Interviewer: The target is an SCP domain-containing protein from Actinomycetes, possibly a single domain of it: MENKVVSLVNVERARRGLGRLRIDERLRRSARGHSEDMAERDYFAHQGPRGLSPFERMLAAGVEEPAGENIACGQDTPAQVVHAWMQSVPHRRNILHKDFGTIGVGLYVHAGIPWWTQNFGY

The starting binder is a 118-residue nanobody, numbered sequentially rather than by an antibody scheme: EVQLVESGGGLVQPGRSLTLSCAASGFTISKYAMGWYRQAPGKQRELVAAIMKRGTFYADSVKGRFTISRDNAKNSIYLQMNSLRPEDTALYYCAALKKTRGGLIIYWGQGTQVTVSS

Structure prediction before any mutation:
Amino acid sequence: MENKVVSLVNVERARRGLGRLRIDERLRRSARGHSEDMAERDYFAHQGPRGLSPFERMLAAGVEEPAGENIACGQDTPAQVVHAWMQSVPHRRNILHKDFGTIGVGLYVHAGIPWWTQNFGY
Amino acid sequence: EVQLVESGGGLVQPGRSLTLSCAASGFTISKYAMGWYRQAPGKQRELVAAIMKRGTFYADSVKGRFTISRDNAKNSIYLQMNSLRPEDTALYYCAALKKTRGGLIIYWGQGTQVTVSS
């Protein structure tokens, strides 16, 4: 499911003449950790109760140049979550950012509810 | 030896602008990720903006209003804050972020107060 999200993101980028985002496993680890943290601690935000921003989480995972984050909760399929992000101006700006080069997607399912995090790097 | 000194804070009306400055000494800023954080009373400290060798990172709450920049010759970073709102009221900190094998070390300035109030 995570890799399908990346594939769909790259379809959207290709339609607009943008370069493909490459999967970075460090970004995936950071994204998975955040999806789990949001679900387990019951919050929906970029910065959790432990005080770490997406920037700090990605740096700590070894990412060289963190660039952005999108989050979502409740969409059951890759197509649904990519569609939802593309309908939102701030989220679409991350997906279509011409300077981003890497991506990692993290899915965590808790009590039947999917939590999605999408981390980007330069 | 490492010092970060913020300036430019103050009291301003909503909708106005401020520029914060941070002068670094004891290290070369071009070799580090540099950032601005803020902490409002009773809230967690949060990242506002960061600048790296090739790009920038912004919190969603400030995108389109705030701009981070760097002057390597002056060994300084800046935060241009436009369209200020009361919720931007906070103590603003300059930070240098050093990646280590086991995590991240953050060097902090003392902070400069920004108050947005009518």

Where do they meet?

Designer: The structures and binding outcomes here are all computed predictions, not measurements. The site centers on the target's helical Phe55, Glu56 and Leu59, flanked by loops. The binder's CDR2 covers Phe55 and reaches the target's Glu65, Pro66 and Tyr122, while CDR3 lies against Leu59. The framework also touches the helix and hydrogen-bonds to the target's loop from Gln47 to Pro49.

Interviewer: Each step builds on the best design so far, called the reference. What happens to binding when the starting nanobody carries A50L/R54M/F57S?

Designer: Predicted binding deteriorates sharply. In the reference, CDR2's Ala50 and Phe57 touch the target's Phe55, and binder Arg54 meets target Glu65. The variant has no reliable pose. Crowding at 50 or losing the ring at 57 could contribute, but the mutations aren't separated.

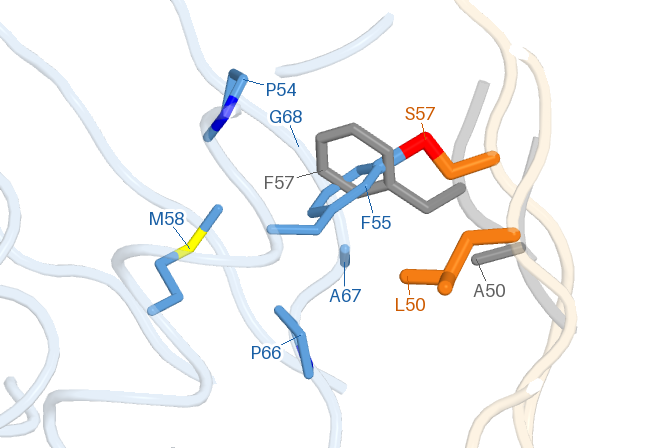
F57S and A50L near the target's Pro54, Phe55 and Pro66, with old side chains gray, new ones orange and target residues blue. These views use one predicted model apiece and draw its polar contacts as dashes; the text counts only contacts that most of the models share.

Interviewer: Does K99D disrupt association with the target?

Designer: Yes, modelled association is disrupted, and the binder's placement becomes uncertain. Lys99 in CDR3 rests against the target's Leu59. Aspartate is shorter and brings negative charge toward the target's Glu64, and either could explain the loss.

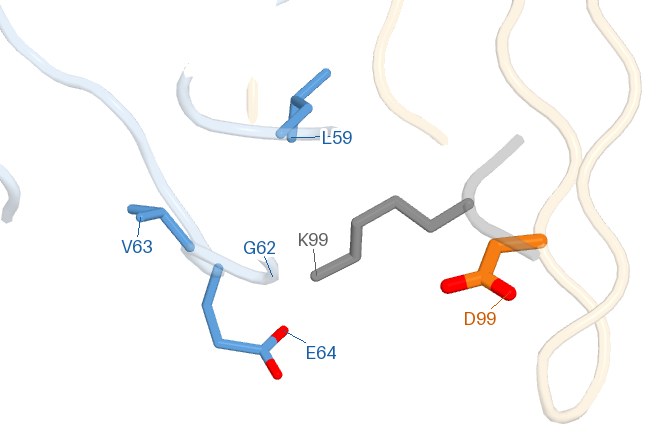
K99D, laid onto the reference pose, near the target's Leu59 and Glu64.

Interviewer: Is the G55A/T56S/F57M variant worse at binding than the reference?

Designer: Yes, it is predicted to be worse, with no dependable pose. In the reference's CDR2, Gly55 grazes the target's Glu65 and Tyr122, Thr56 hydrogen-bonds through its backbone to that tyrosine, and Phe57 fits against the target's Pro54, Phe55, Pro66 and Ala67. Flexible methionine may replace that flat ring poorly, though the other mutations could matter too.

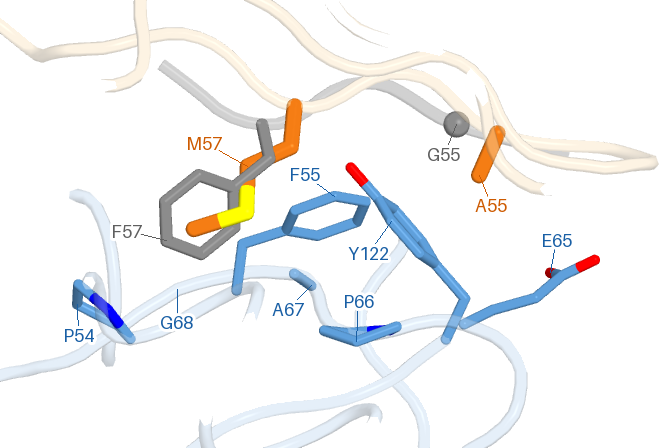
F57M and G55A beside the target's Phe55, Glu65, Pro66 and Tyr122.

Interviewer: Assess whether A33T/R54K/F57L damages binding.

Designer: It does; computed binding suffers badly. Ala33 in CDR1 only brushes the target's Phe55, whereas the binder's Arg54 and Phe57 are well engaged. Lysine keeps the charge and leucine stays hydrophobic, so shape may be the problem, but there is no trustworthy pose to inspect.

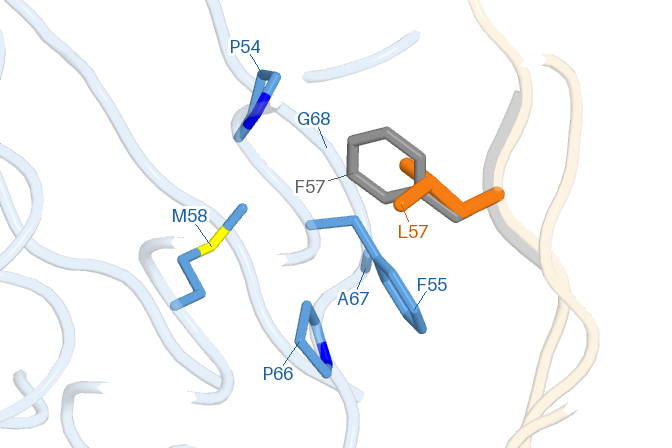
F57L, overlaid on the reference pose, among the target's Phe55, Met58 and Pro66.

Interviewer: What happens to binding with R54E/F57Y?

Designer: It is expected to deteriorate greatly, and the new contacts can't be assigned. Binder position 54 turns negative beside the target's Glu65, while tyrosine adds a hydroxyl to a ring in largely nonpolar surroundings. Either could be costly.

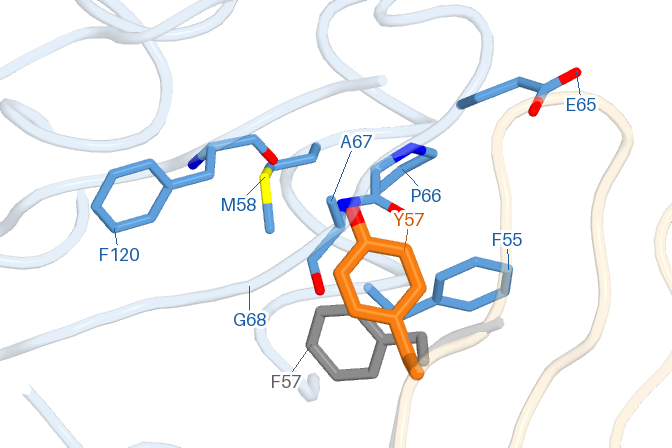
F57Y, placed on the reference pose, near the target's Phe55, Met58 and Pro66.

Interviewer: Does M52L/L97F disrupt association?

Designer: Yes, predicted association is disrupted, leaving no clear pose. Met52 in CDR2 and Leu97 in CDR3 both lean on the target's Phe55. Both replacements are hydrophobic, which suggests that fit matters as well as greasiness.

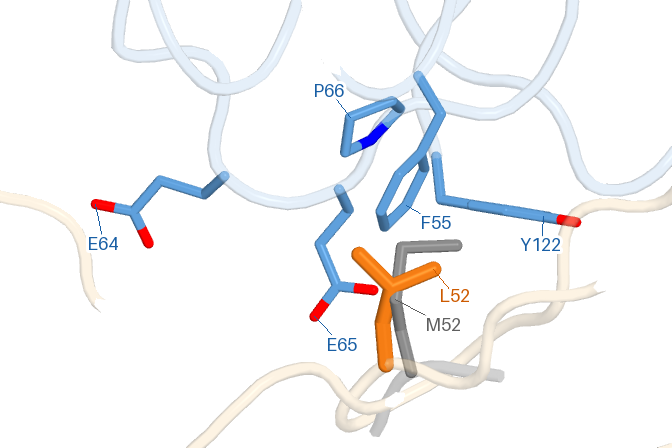
M52L beside the target's Phe55, Glu65 and Pro66.

Interviewer: Is F57L alone worse at binding than the reference?

Designer: Yes, it is far worse in the prediction, and can't be placed with confidence. This step isolates the binder's Phe57. Leucine probably lacks the broad, flat face needed to span the target's Phe55 and nearby prolines.

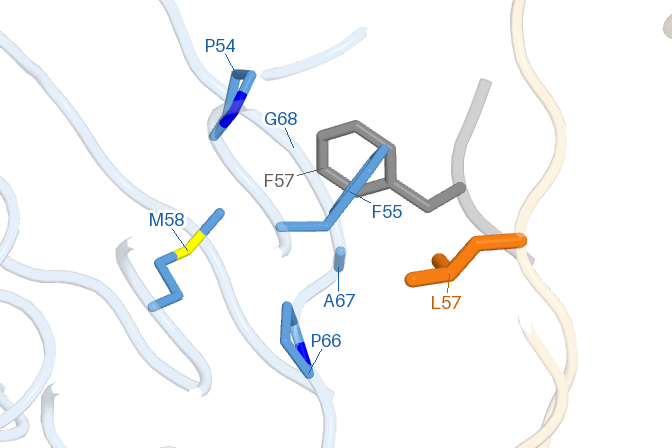
F57L among the target's Pro54, Phe55, Pro66 and Ala67.

Interviewer: Assess whether L97K damages binding.

Designer: It does; modelled binding suffers severely, with no settled pose. The binder's Leu97 covers the target's Phe55 and Leu59. Lysine would put a charge against those nonpolar side chains, probably giving up water without gaining a partner.

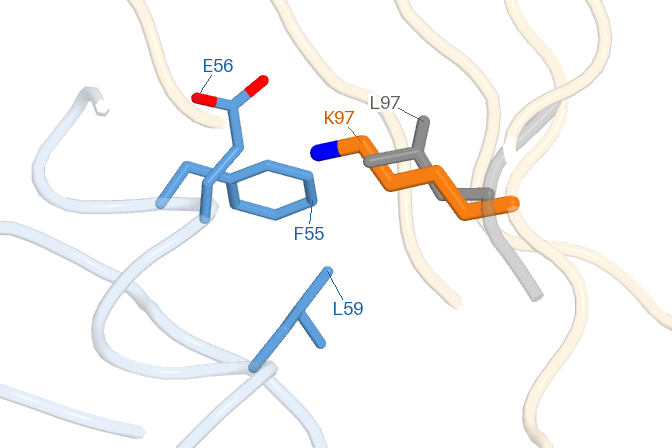
L97K, laid onto the reference pose, by the target's Phe55, Glu56 and Leu59.

Interviewer: What happens when the binder carries M52V/L104K?

Designer: Predicted binding improves, and this variant replaces the starting design as the reference. Binder Val52 keeps methionine's contacts with the target's Phe55 and Glu65 but drops Pro66. In CDR3, Lys104 has no steady contact, whereas leucine touches the target's Glu56 and Leu59. Compact valine may seat CDR2 better, but the contacts don't explain the gain.

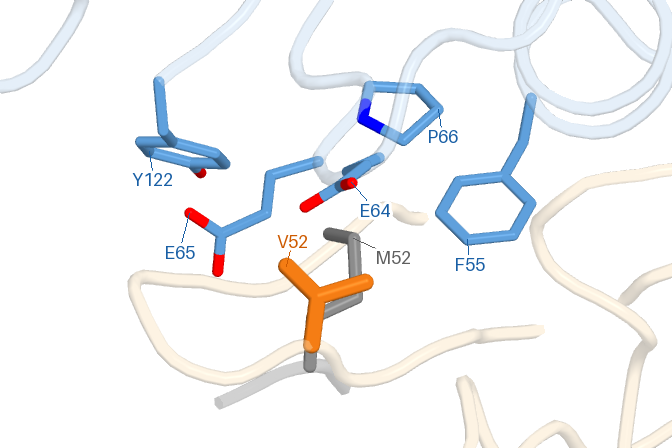
M52V near the target's Phe55, Glu65 and Pro66.

Interviewer: Does F57T/L97I/K99D disrupt association?

Designer: Yes, computed association is heavily disrupted, and the pose is unresolved. Together, the original residues cover the target's Pro54, Phe55 and Leu59. Removing the binder's ring at 57 and adding aspartate at 99 both echo earlier losses, while isoleucine's share is unknown.

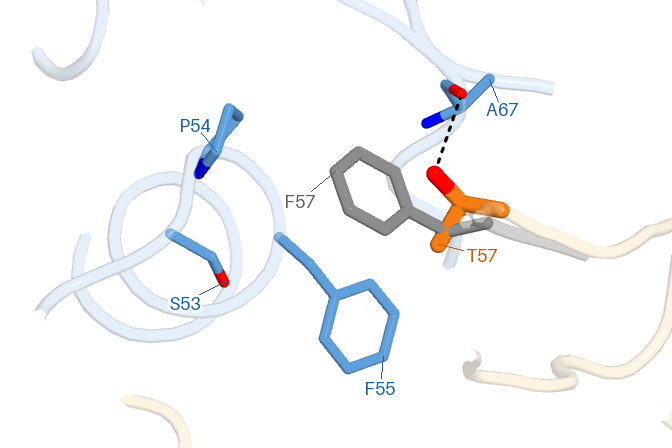
F57T beside the target's Pro54, Phe55 and Ala67.

Interviewer: Is the R54N variant worse at binding than the reference?

Designer: No, it is predicted to be about equivalent, so Arg54 stays. In this reference, the arginine forms a salt bridge with the target's Glu65. Asparagine substitutes a hydrogen bond, keeping the backbone bond and the packing against the target's Glu65 and Tyr122. Elsewhere, binder Lys99 leaves target Leu59. A positive charge at 54 seems dispensable.

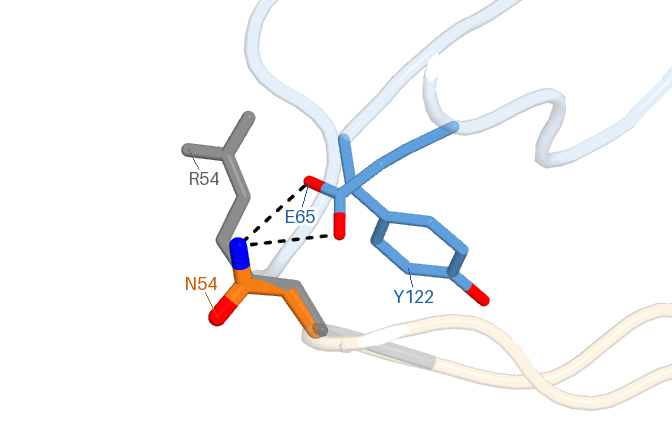
R54N with the target's Glu65 and Tyr122.

Interviewer: Assess whether R54E alone damages binding.

Designer: It does; expected binding suffers greatly, and no convincing pose emerges. Since neutral asparagine is tolerated, losing the salt bridge is unlikely to be the whole reason. Repulsion between the binder's Glu54 and the target's Glu65 is more plausible.

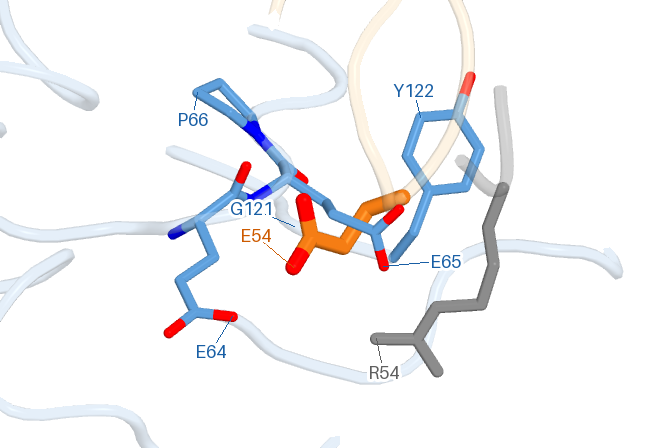
R54E, overlaid on the reference pose, near the target's Glu64, Glu65 and Tyr122.

Interviewer: What happens to binding with V52Y/K53H?

Designer: Modelled binding deteriorates steeply, leaving the new contacts unknown. Binder Val52 sits against the target's Phe55 and Glu65, and binder Lys53 bonds to that glutamate through its backbone. Histidine could in principle keep such a bond, so I suspect tyrosine's bulk, though neither mutation is isolated.

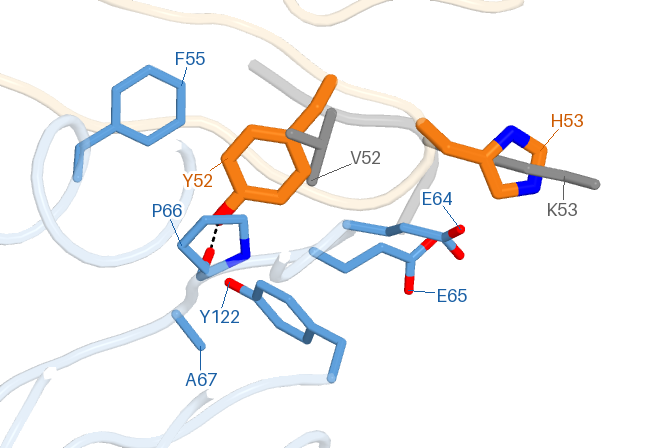
V52Y and K53H near the target's Phe55, Glu65 and Tyr122.

Interviewer: Does A33P disrupt association?

Designer: No, predicted association is promoted, and Pro33 joins the reference. Alanine at this CDR1 position touches the target's Phe55, while proline reaches Leu59 too. Its ring adds nonpolar surface and may stiffen the loop. The target's Leu59 also gains a backbone-to-backbone hydrogen bond with binder Gly102 and loses contact with binder Lys99.

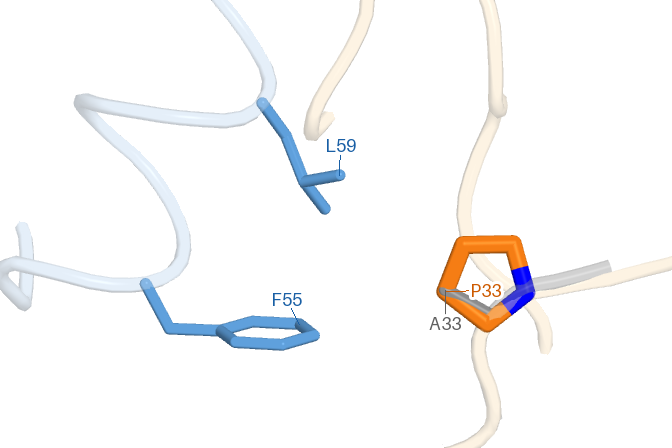
A33P beside the target's Phe55 and Leu59.

Interviewer: Is L97H/K99R/K104L worse at binding than the reference?

Designer: No, it is computed to be better, and all three CDR3 mutations carry forward. His97 touches the target's Phe55 and Leu59, where leucine by now reaches only Leu59. Arg99 replaces a glancing lysine, hydrogen-bonding to the target's backbone at Leu59 and Ala60 and resting on Gly62. Restored Leu104 meets the target's Glu56, Leu59 and Ala60.

Elsewhere, the binder's Gln44, Phe57 and Ile106 gain contacts, while its Tyr37 and Gly102 lose hydrogen bonds. Fuller coverage of the helix may explain the gain, but no single mutation can be credited.

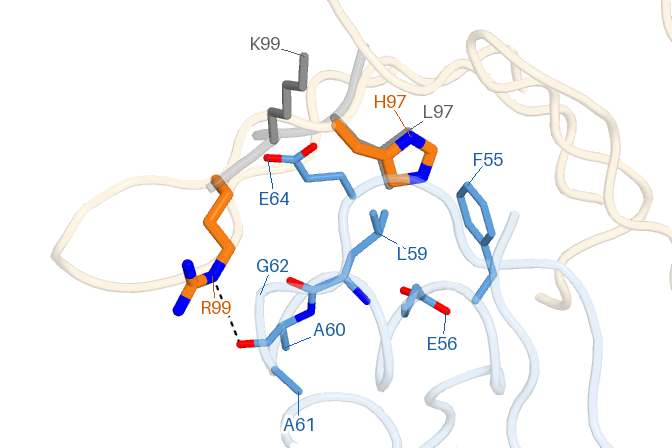
L97H and K99R along the target's Phe55, Leu59, Ala60 and Gly62.

Interviewer: Assess whether I29V damages binding.

Designer: It doesn't; predicted binding is about stable, and the reference keeps Ile29. Neither side chain at this CDR1 position makes lasting contact with the target, so trimming it probably matters little.

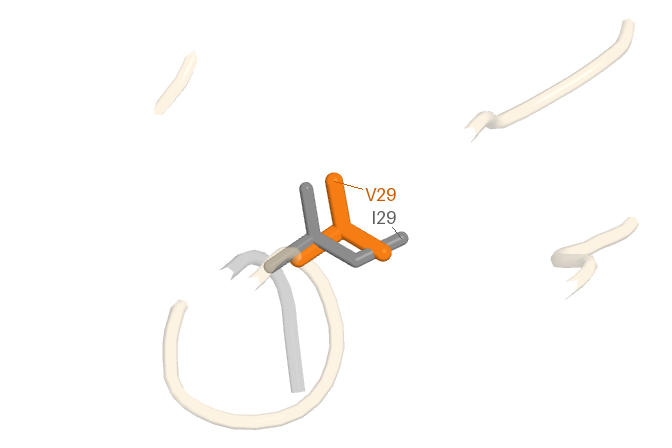
I29V, with no target residue close enough to be drawn.

Interviewer: What happens to binding when the binder carries I106T?

Designer: Binding is predicted to improve, making this the reference. Ile106 in CDR3 lies against the target's Glu56, whereas threonine has no persistent contact. A smaller, polar residue may leave that carboxylate better hydrated, but the contacts alone don't account for the result.

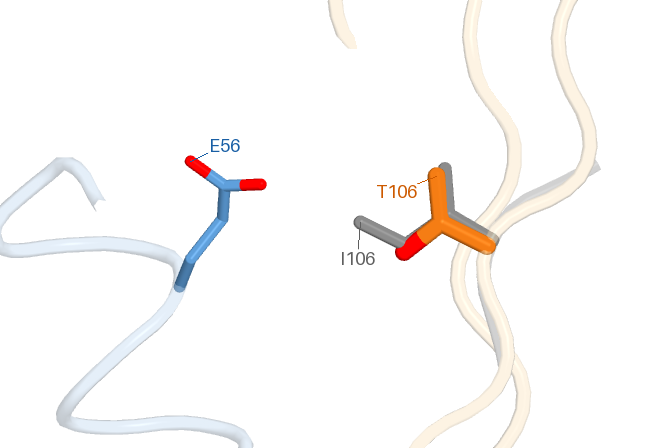
I106T near the target's Glu56.

Interviewer: Which design comes out best overall?

Designer: The one carrying A33P/M52V/L97H/K99R/I106T, which has a confidently modelled interface and is predicted to bind far better than the start: EVQLVESGGGLVQPGRSLTLSCAASGFTISKYPMGWYRQAPGKQRELVAAIVKRGTFYADSVKGRFTISRDNAKNSIYLQMNSLRPEDTALYYCAAHKRTRGGLITYWGQGTQVTVSS

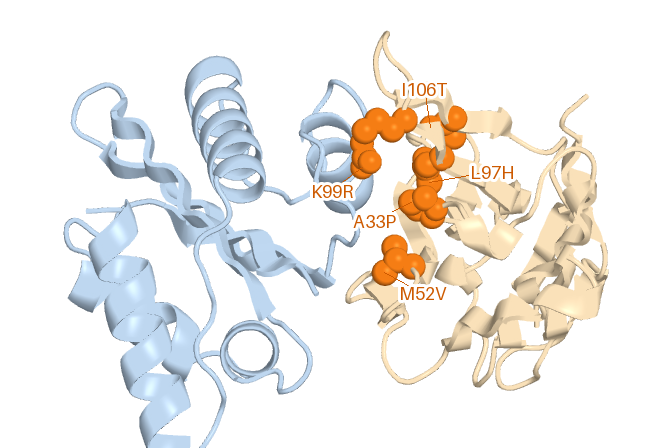
The final complex, with the target pale blue, the binder pale orange and side chains that differ from the start as orange spheres.

Interviewer: What does this target want from a binder?

Designer: The predictions favor close-fitting cover for the target's Phe55 and Leu59. The clearest preference is phenylalanine at binder position 57, where even leucine loses heavily. Proline is favored at 33. The best design also has compact Ala50 and Val52, with His97, Arg99 and Leu104 along the target's helix, though the evidence for these comes from combined mutations.

Around that core, the predictions favor arginine or asparagine at binder position 54 to pair with the target's Glu65, and threonine over isoleucine at 106. The binder's CDR2 backbone bonds to the target's Glu65 and Tyr122, while framework Gln44 and Arg45 hold the loop around target Gln47. On the binder, they argue against acidic residues at 54 and 99, lysine at 97, losing the ring at 57 and, less certainly, bulky replacements at 50 and 52.